Designing a nanobody against a UPF0033 domain-containing protein

The target is a UPF0033 domain-containing protein from Gammaproteobacteria, and the sequence here may be just one domain of it. The site is a mostly helical surface with an adjoining loop, where hydrophobic side chains lie among polar and charged ones.

Target sequence: MSEIPSKIELDARGLSCPMPLLKLKQQLNCMQIGQWIEVKTTDPGSLRDFAAFTAMVGHIIHEQSEQDNEYLFIIEKRV

Starting nanobody (VHH): EVQLVESGGRLVRTGGSLRLSCAASGFTDDNYAIGWFRQAPGKEREVVAAISVSRGSPWHADFVKGRFTISRDNAKNTVYLQMNSLKPEDTAVYYCAAEDLFDEKVSEDFDYWGQGTQVTVSS

The predicted pose of the binder on its target:
């Protein structure tokens, strides 16, 4: 039986580009491979930035959604 | 080779204005951010403003909003920090720094740093 990976939360709401991506990178550096992070943003630029970053580096976006002008990402550190 | 060269720091009076410049070279694409940091004597270095080069999106720390403006001249690969309504507490060495946004290597600080330029605000 495997346990659900621990989830770390990052609140990047109210920050404009490039700050949400920079904070995500800083947090990922403190994480272990296989850990998941939940990220909340309000700058729509985060949609492009997070997709480009994770695709280039090799992390996985498991979930991406929008509600009430906020964006939510669930990202797994893979490298 | 990435290089960042700051200029424009000098002595100004309270209420005055000053523009700092950061000339950037050696980047292979536009996927980086440039930020201005400052460090006053006896204090930790703090981020003042940052801009995404590819999108030109600026960000400013709350303690400088309304007074400082970061901008970029694409033709010259130069980033500016316009500082208005200067106060004695703005006295610090100001550093230009750059971070490759899509690099897997991540640090608590930006990857590349200039040598700094002194800004002194007299009462």
């Amino acid at each position: 039986m495997s346990e659900i990976p621990s989830k770390i939360e990052l609140d990047a709401r109210g920050l404009s580009c490039p700050m949400p991506l920079l904070k995500l990178k800083q947090q990922l550096n403190c994480m272990q491979i296989g850990q998941w992070i939940e990220v909340k943003t309000t700058d729509p630029g985060s949609l492009r930035d997070f997709a480009a970053f994770t695709a280039m580096v090799g992390h996985i976006i498991h979930e991406q959604s929008e509600q009430d002008n906020e964006y939510l990402f669930i990202i797994e550190k893979r490298v | 080779e990435v290089q960042l060269v700051e200029s424009g720091g000098r002595l100004v009076r309270t209420g005055g204005s000053l523009r700092l410049s950061c000339a950037a070279s050696g980047f292979t694409d536009d996927n980086y951010a440039i930020g201005w940091f400052r460090q006053a004597p006896g204090k930790e270095r703090e981020v003042v403003a940052a801009i995404s080069v590819s999108r030109g999106s600026p960000w400013h720390a709350d303690f400088v909003k309304g007074r400082f403006t970061i901008s970029r001249d694409n033709a010259k690969n130069t980033v500016y920090l316009q500082m208005n309504s200067l106060k004695p507490e703005d006295t610090a060495v100001y550093y230009c720094a750059a971070e490759d946004l899509f690099d897997e290597k991540v640090s608590e600080d930006f990857d590349y740093w200039g040598q700094g330029t002194q800004v002194t605000v007299s009462s």

Numbering is sequential along each chain and follows no antibody scheme. On the target, the site takes in the loop from L15 to P18, helical residues from M19 to N29 and from G45 to V57, and V79 at the C-terminus. All structures and outcomes here are computed, not measured. Each design mutates the nanobody and is compared with the parent sequence, meaning the best one so far.

1. L101I changes a CDR3 leucine that rests against target L21 and L22 and has a backbone hydrogen bond to target K25. Computed binding goes down, so leucine stays. No reliable pose emerges, but isoleucine is similar in size and hydrophobicity, which suggests that this position is sensitive to shape.

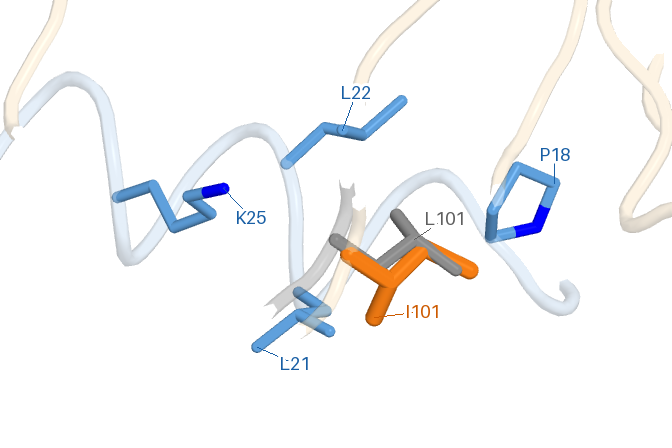
L101I is shown with the old side chain in gray, the new one in orange, and target P18, L21, L22 and K25 in blue. Dashes in these pictures mark polar contacts in a single prediction; the text counts only contacts that most of the models share.

2. S54K puts lysine in place of a CDR2 serine that only grazes target R48. Predicted binding is essentially unchanged, and the mutation is not kept. The lysine finds no consistent partner on the target, probably because it extends into solvent.

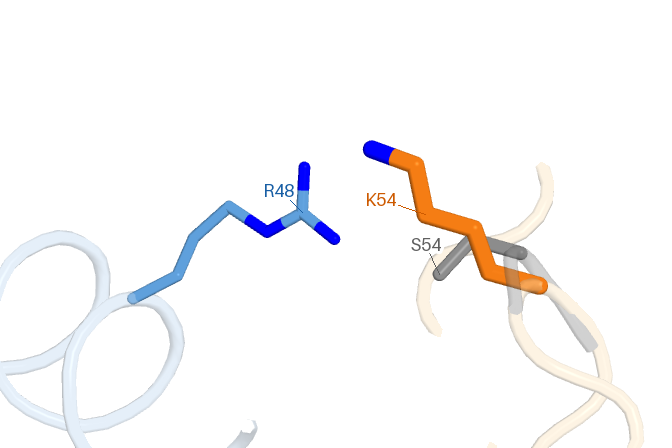
S54K is shown with target R48.

3. S57T adds a methyl group to a CDR2 serine lying against target C17. The design performs about like the parent sequence in silico, and serine stays. Threonine touches the same cysteine, so the methyl seems to fit without adding anything useful.

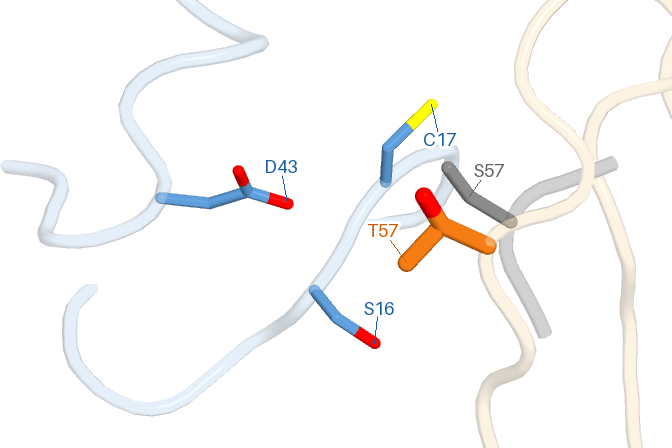
S57T is shown with target S16, C17 and D43.

4. P58T replaces a CDR2 proline whose backbone hydrogen-bonds to target S16. Predicted binding is improved, and this becomes the parent sequence. Threonine keeps that bond, and binder S57 gains a hydrogen bond to the backbone of target C17, although binder E104 loses contact with target V57. Proline restricts backbone geometry, so removing it may let CDR2 settle more closely along the target loop.

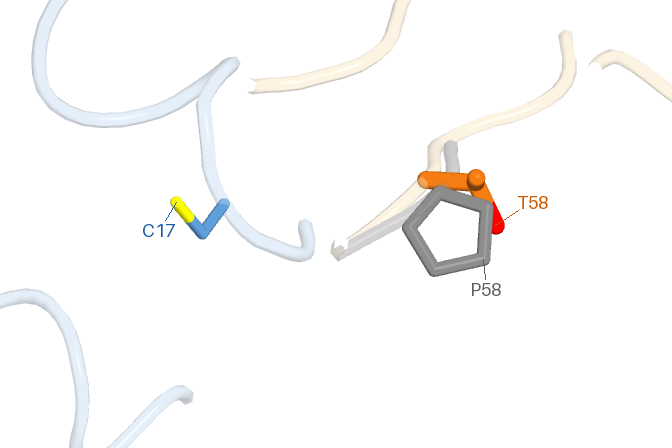
P58T is shown with target C17.

5. F102L swaps out a CDR3 aromatic ring that sits against target L21, A52 and F53. Computed binding holds about level, so phenylalanine is retained. Leucine touches target A52, F53 and M56. Elsewhere, binder E99, E104 and E108 pick up contacts with target K25, V57 and Q26 respectively, while binder L101 loses its backbone bond to K25. This hydrophobic patch apparently does not require an aromatic partner.

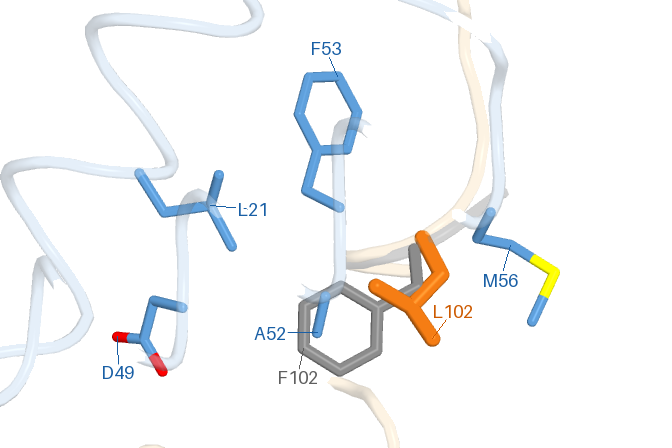
F102L is shown with target L21, D49, A52, F53 and M56.

6. V106L and F110V are made together in CDR3, where V106 touches target N29 and F110 covers target L22. Predicted binding is much weaker, and both are dropped. The complex cannot be modelled with confidence. Shrinking F110 may uncover the target leucine, or a longer residue at 106 may crowd its surroundings, but the two effects cannot be separated.

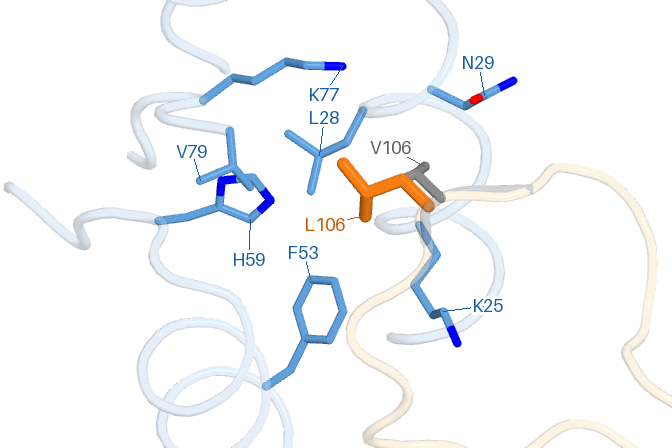
V106L is shown with nearby target residues, including K25, L28, N29 and V79.

7. A33M lengthens a CDR1 alanine that contacts target P18. The design underperforms in silico and is set aside. There is no dependable pose to inspect. Binder A33, A50 and S52 are all small and all touch that proline, so methionine plausibly takes up room the ring needs.

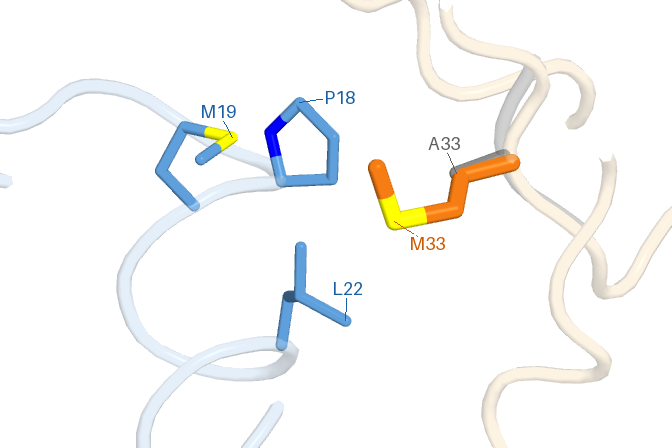
A33M is shown with target P18, M19 and L22.

8. F102I returns to the phenylalanine that meets target L21, A52 and F53. Predicted binding is reduced, leaving the parent sequence in place. No trustworthy pose results. Because leucine is tolerated here, loss of the ring alone is an unlikely explanation. Isoleucine branches right next to the backbone, which may strain the loop or limit its reach into the patch.

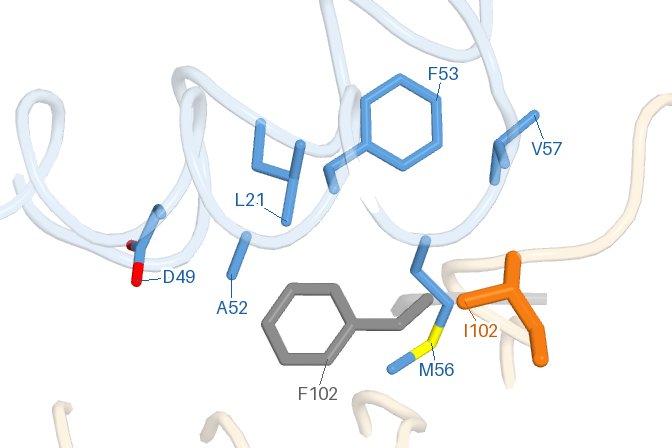
F102I is shown with target L21, D49, A52, F53, M56 and V57.

9. D103E extends a CDR3 aspartate that forms a salt bridge with target K25 in the parent sequence. Computed binding goes up, and the mutation is carried forward. Glutamate engages K25 through a backbone hydrogen bond in place of the salt bridge, and binder K105 gains contact with target Q26. The charge is the same, so the benefit may come from how the longer side chain lets the loop sit.

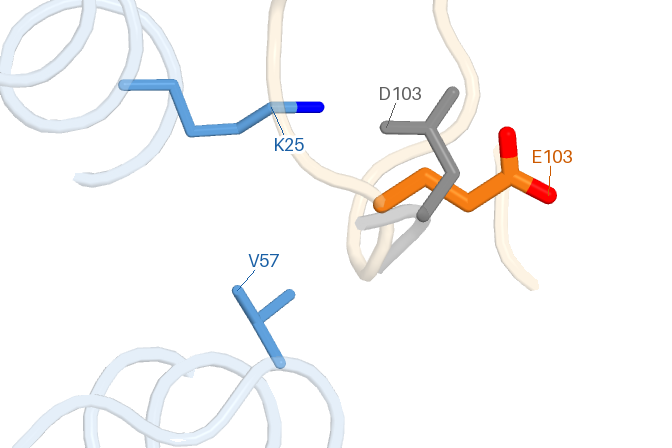
D103E is shown with target K25 and V57.

10. S52L enlarges a CDR2 serine next to target P18. Predicted binding is weaker, so serine stays. Leucine still touches P18, but binder S57 loses its hydrogen bond to target C17, and binder L101 and F102 lose target L22 and L21 respectively. Losses across CDR2 and CDR3 suggest that the added bulk shifts the whole nanobody.

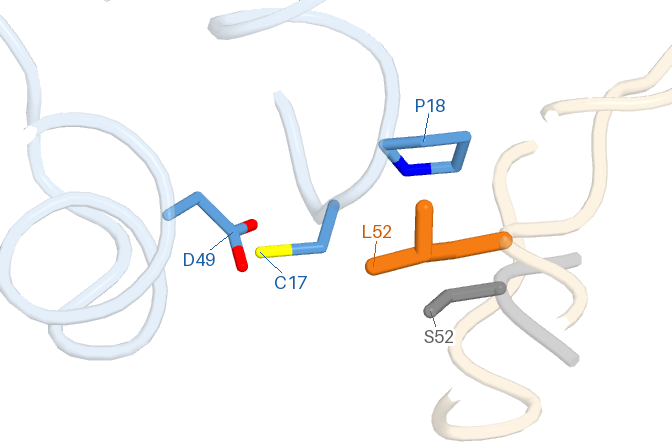
S52L is shown with target C17, P18 and D49.

11. A33N and E103Y alter the alanine beside target P18 and the glutamate whose backbone bonds to target K25. Computed binding drops sharply, and neither is kept. The model offers no reliable placement. Asparagine, like methionine, may be too large at 33, but tyrosine also removes the charge at 103, so neither mutation can be singled out.

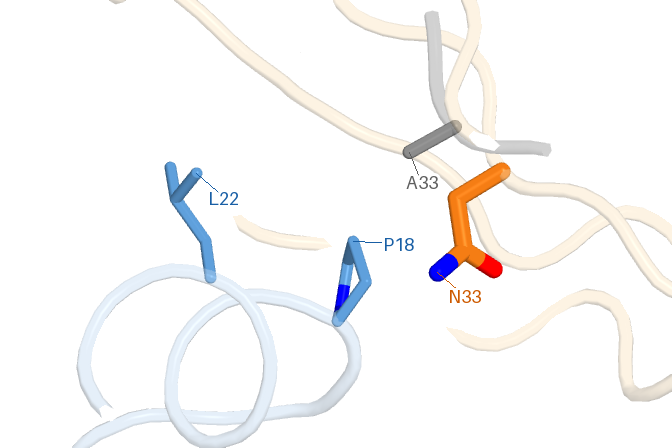
A33N is shown with target P18 and L22.

12. T58S trims a methyl group from the threonine whose backbone bonds to target S16. There is little change in predicted binding, and threonine remains. Serine keeps the S16 bond and adds a hydrogen bond between its backbone and that of target C17. This fits the idea that position 58 works through its main chain, with either small hydroxyl residue allowing a geometry that proline resists.

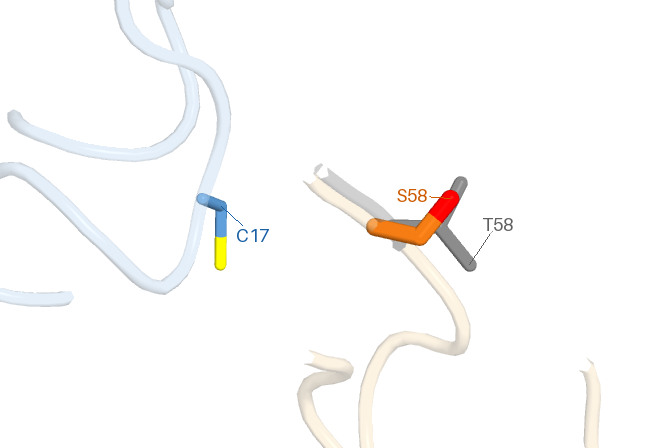
T58S is shown with target C17.

13. L101F places an aromatic ring where leucine touches target L21 and L22 and bonds through its backbone to target K25. The design underperforms by a wide margin in silico and is discarded. Its pose is too uncertain to read. With isoleucine also disfavored, hydrophobicity seems insufficient here, and the space probably suits the particular shape of leucine.

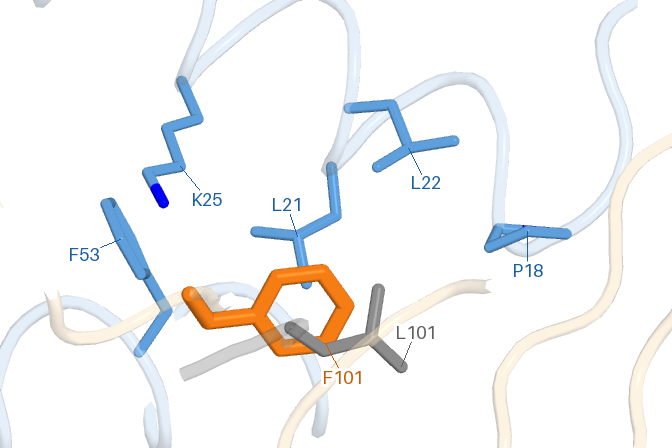
L101F is shown with target P18, L21, L22, K25 and F53.

14. D100A and E104R replace acidic residues in CDR3, where D100 has a backbone bond to target K25 and E104 lies against target V57 and V79. The design outperforms the parent sequence in silico and takes its place. Both new residues keep those contacts. Binder A33 now reaches target L22, which binder L101 loses, and binder F102 reaches target D49. A less negative loop may sit more easily near D49, and arginine may favor the terminal carboxylate of V79 in this construct. No new salt bridge appears, however, and neither mutation is tested alone.

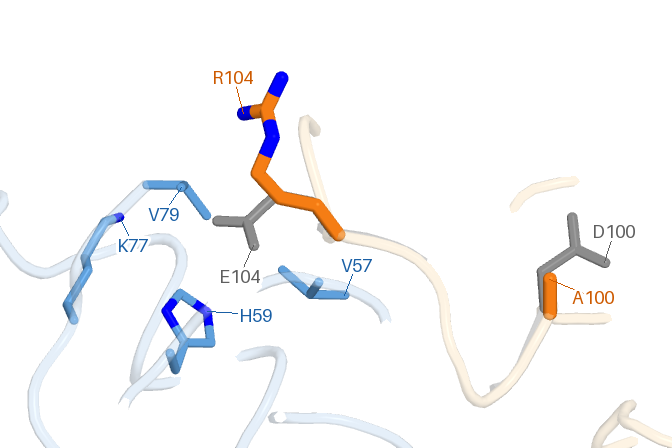
E104R and D100A are shown with target V57, H59, K77 and V79.

15. K105L replaces a CDR3 lysine that lies along target K25, Q26 and N29. Predicted binding is greatly reduced, and lysine stays. No confident arrangement is found. These target residues are polar, and lysine's flexible chain and water-friendly tip likely suit them better than a shorter, branched hydrocarbon.

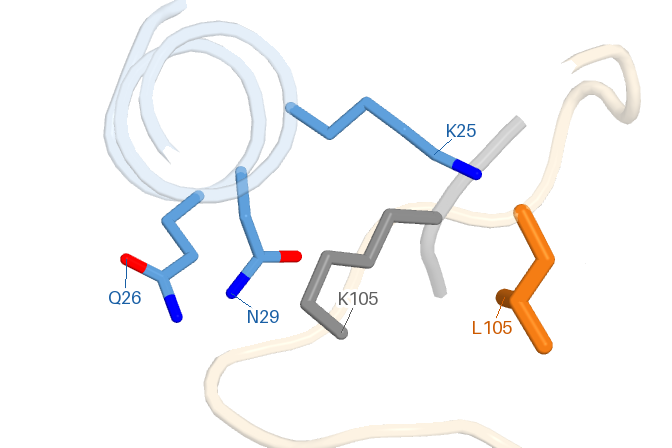
K105L is shown with target K25, Q26 and N29.

16. W59Y substitutes a smaller aromatic for the CDR2 tryptophan spanning target L15 and M19. Computed binding goes down steeply, so tryptophan is retained. Tyrosine reaches only M19. Binder A33, S52 and R55 lose contact with target L22, P18 and C17 respectively, although binder L101 regains L22. The broad indole ring may brace this side of the interface and hold its neighbors in position.

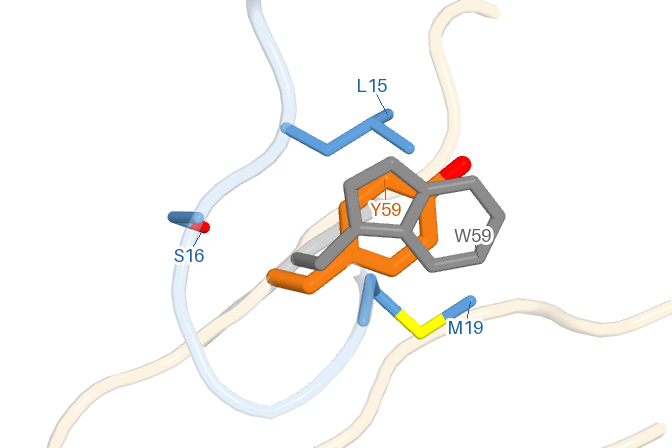
W59Y is shown with target L15, S16 and M19.

17. I51D introduces a charge at a CDR2 isoleucine that just brushes target P18. Predicted binding is far weaker, and the mutation is dropped. No reliable pose is obtained, and so slight a contact does not explain the result. This position usually faces the nanobody's own core, where aspartate could destabilize the base of CDR2.

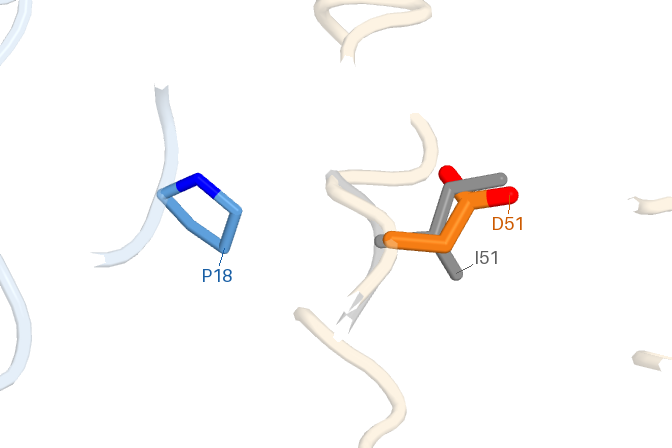
I51D is shown with target P18.

18. E103G removes the side chain from the glutamate whose backbone bonds to target K25. In silico the design underperforms heavily, and glutamate stays. Glycine only skims target K25 and V57. Binder F102 loses target D49 and binder K105 loses target K25 and Q26, while binder L101 regains target L22. Glycine's flexibility probably loosens the loop, consistent with the earlier hint that this side chain helps set the shape of CDR3.

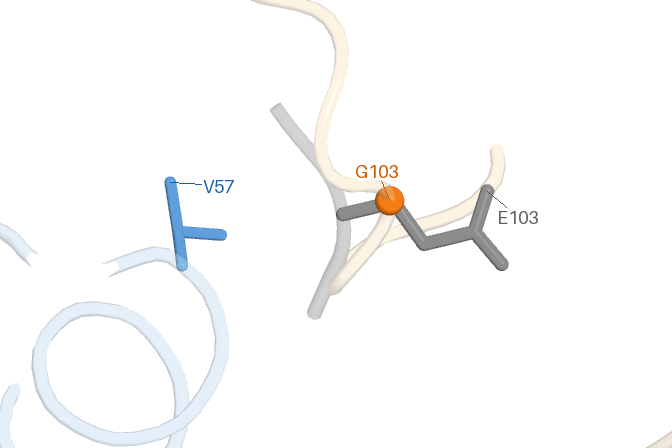
E103G is shown with target V57.

The best overall is design 14, which carries P58T, D100A, D103E and E104R. Its predicted binding is much stronger than that of the starting nanobody, and its interface is modelled with moderate confidence.

Final sequence: EVQLVESGGRLVRTGGSLRLSCAASGFTDDNYAIGWFRQAPGKEREVVAAISVSRGSTWHADFVKGRFTISRDNAKNTVYLQMNSLKPEDTAVYYCAAEALFERKVSEDFDYWGQGTQVTVSS

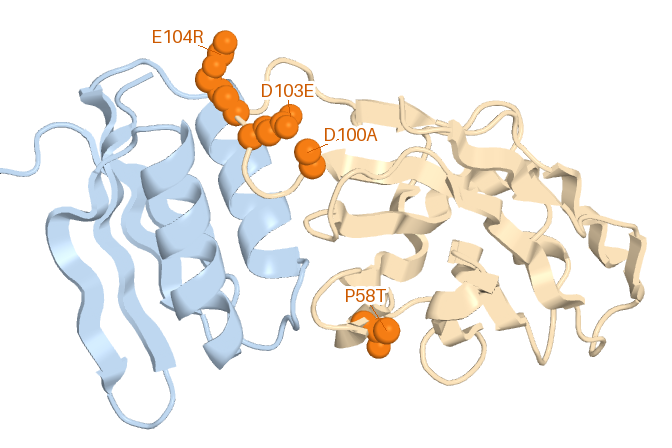
The final complex is shown with the target in pale blue, the nanobody in pale orange, and the side chains that differ from the start as orange spheres.

Around the target loop, the predictions favor small binder residues at 33 and 52, which seem to leave room for target P18. Serine or threonine serves at binder 57 and 58, along target S16 and C17, and tryptophan is preferred at 59 to span target L15 and M19.

On the helices, the predictions favor leucine at binder 101 against target L21, and phenylalanine or leucine at 102 against target A52, F53 and M56. Target K25 is the polar hub, held by a salt bridge from binder E99 and by backbone bonds from 100, 101 and 103. The preferred loop around it has glutamate at 103, lysine at 105, and alanine at 100 paired with arginine at 104. Binder V106 and F110 are best left alone, though they are only tested together.

The changes to avoid, by the same predictions, are added bulk beside target P18, proline at binder 58, a smaller ring at 59, isoleucine at 101 or 102, phenylalanine at 101, glycine at 103, leucine at 105, and an acidic residue at the probably buried position 51.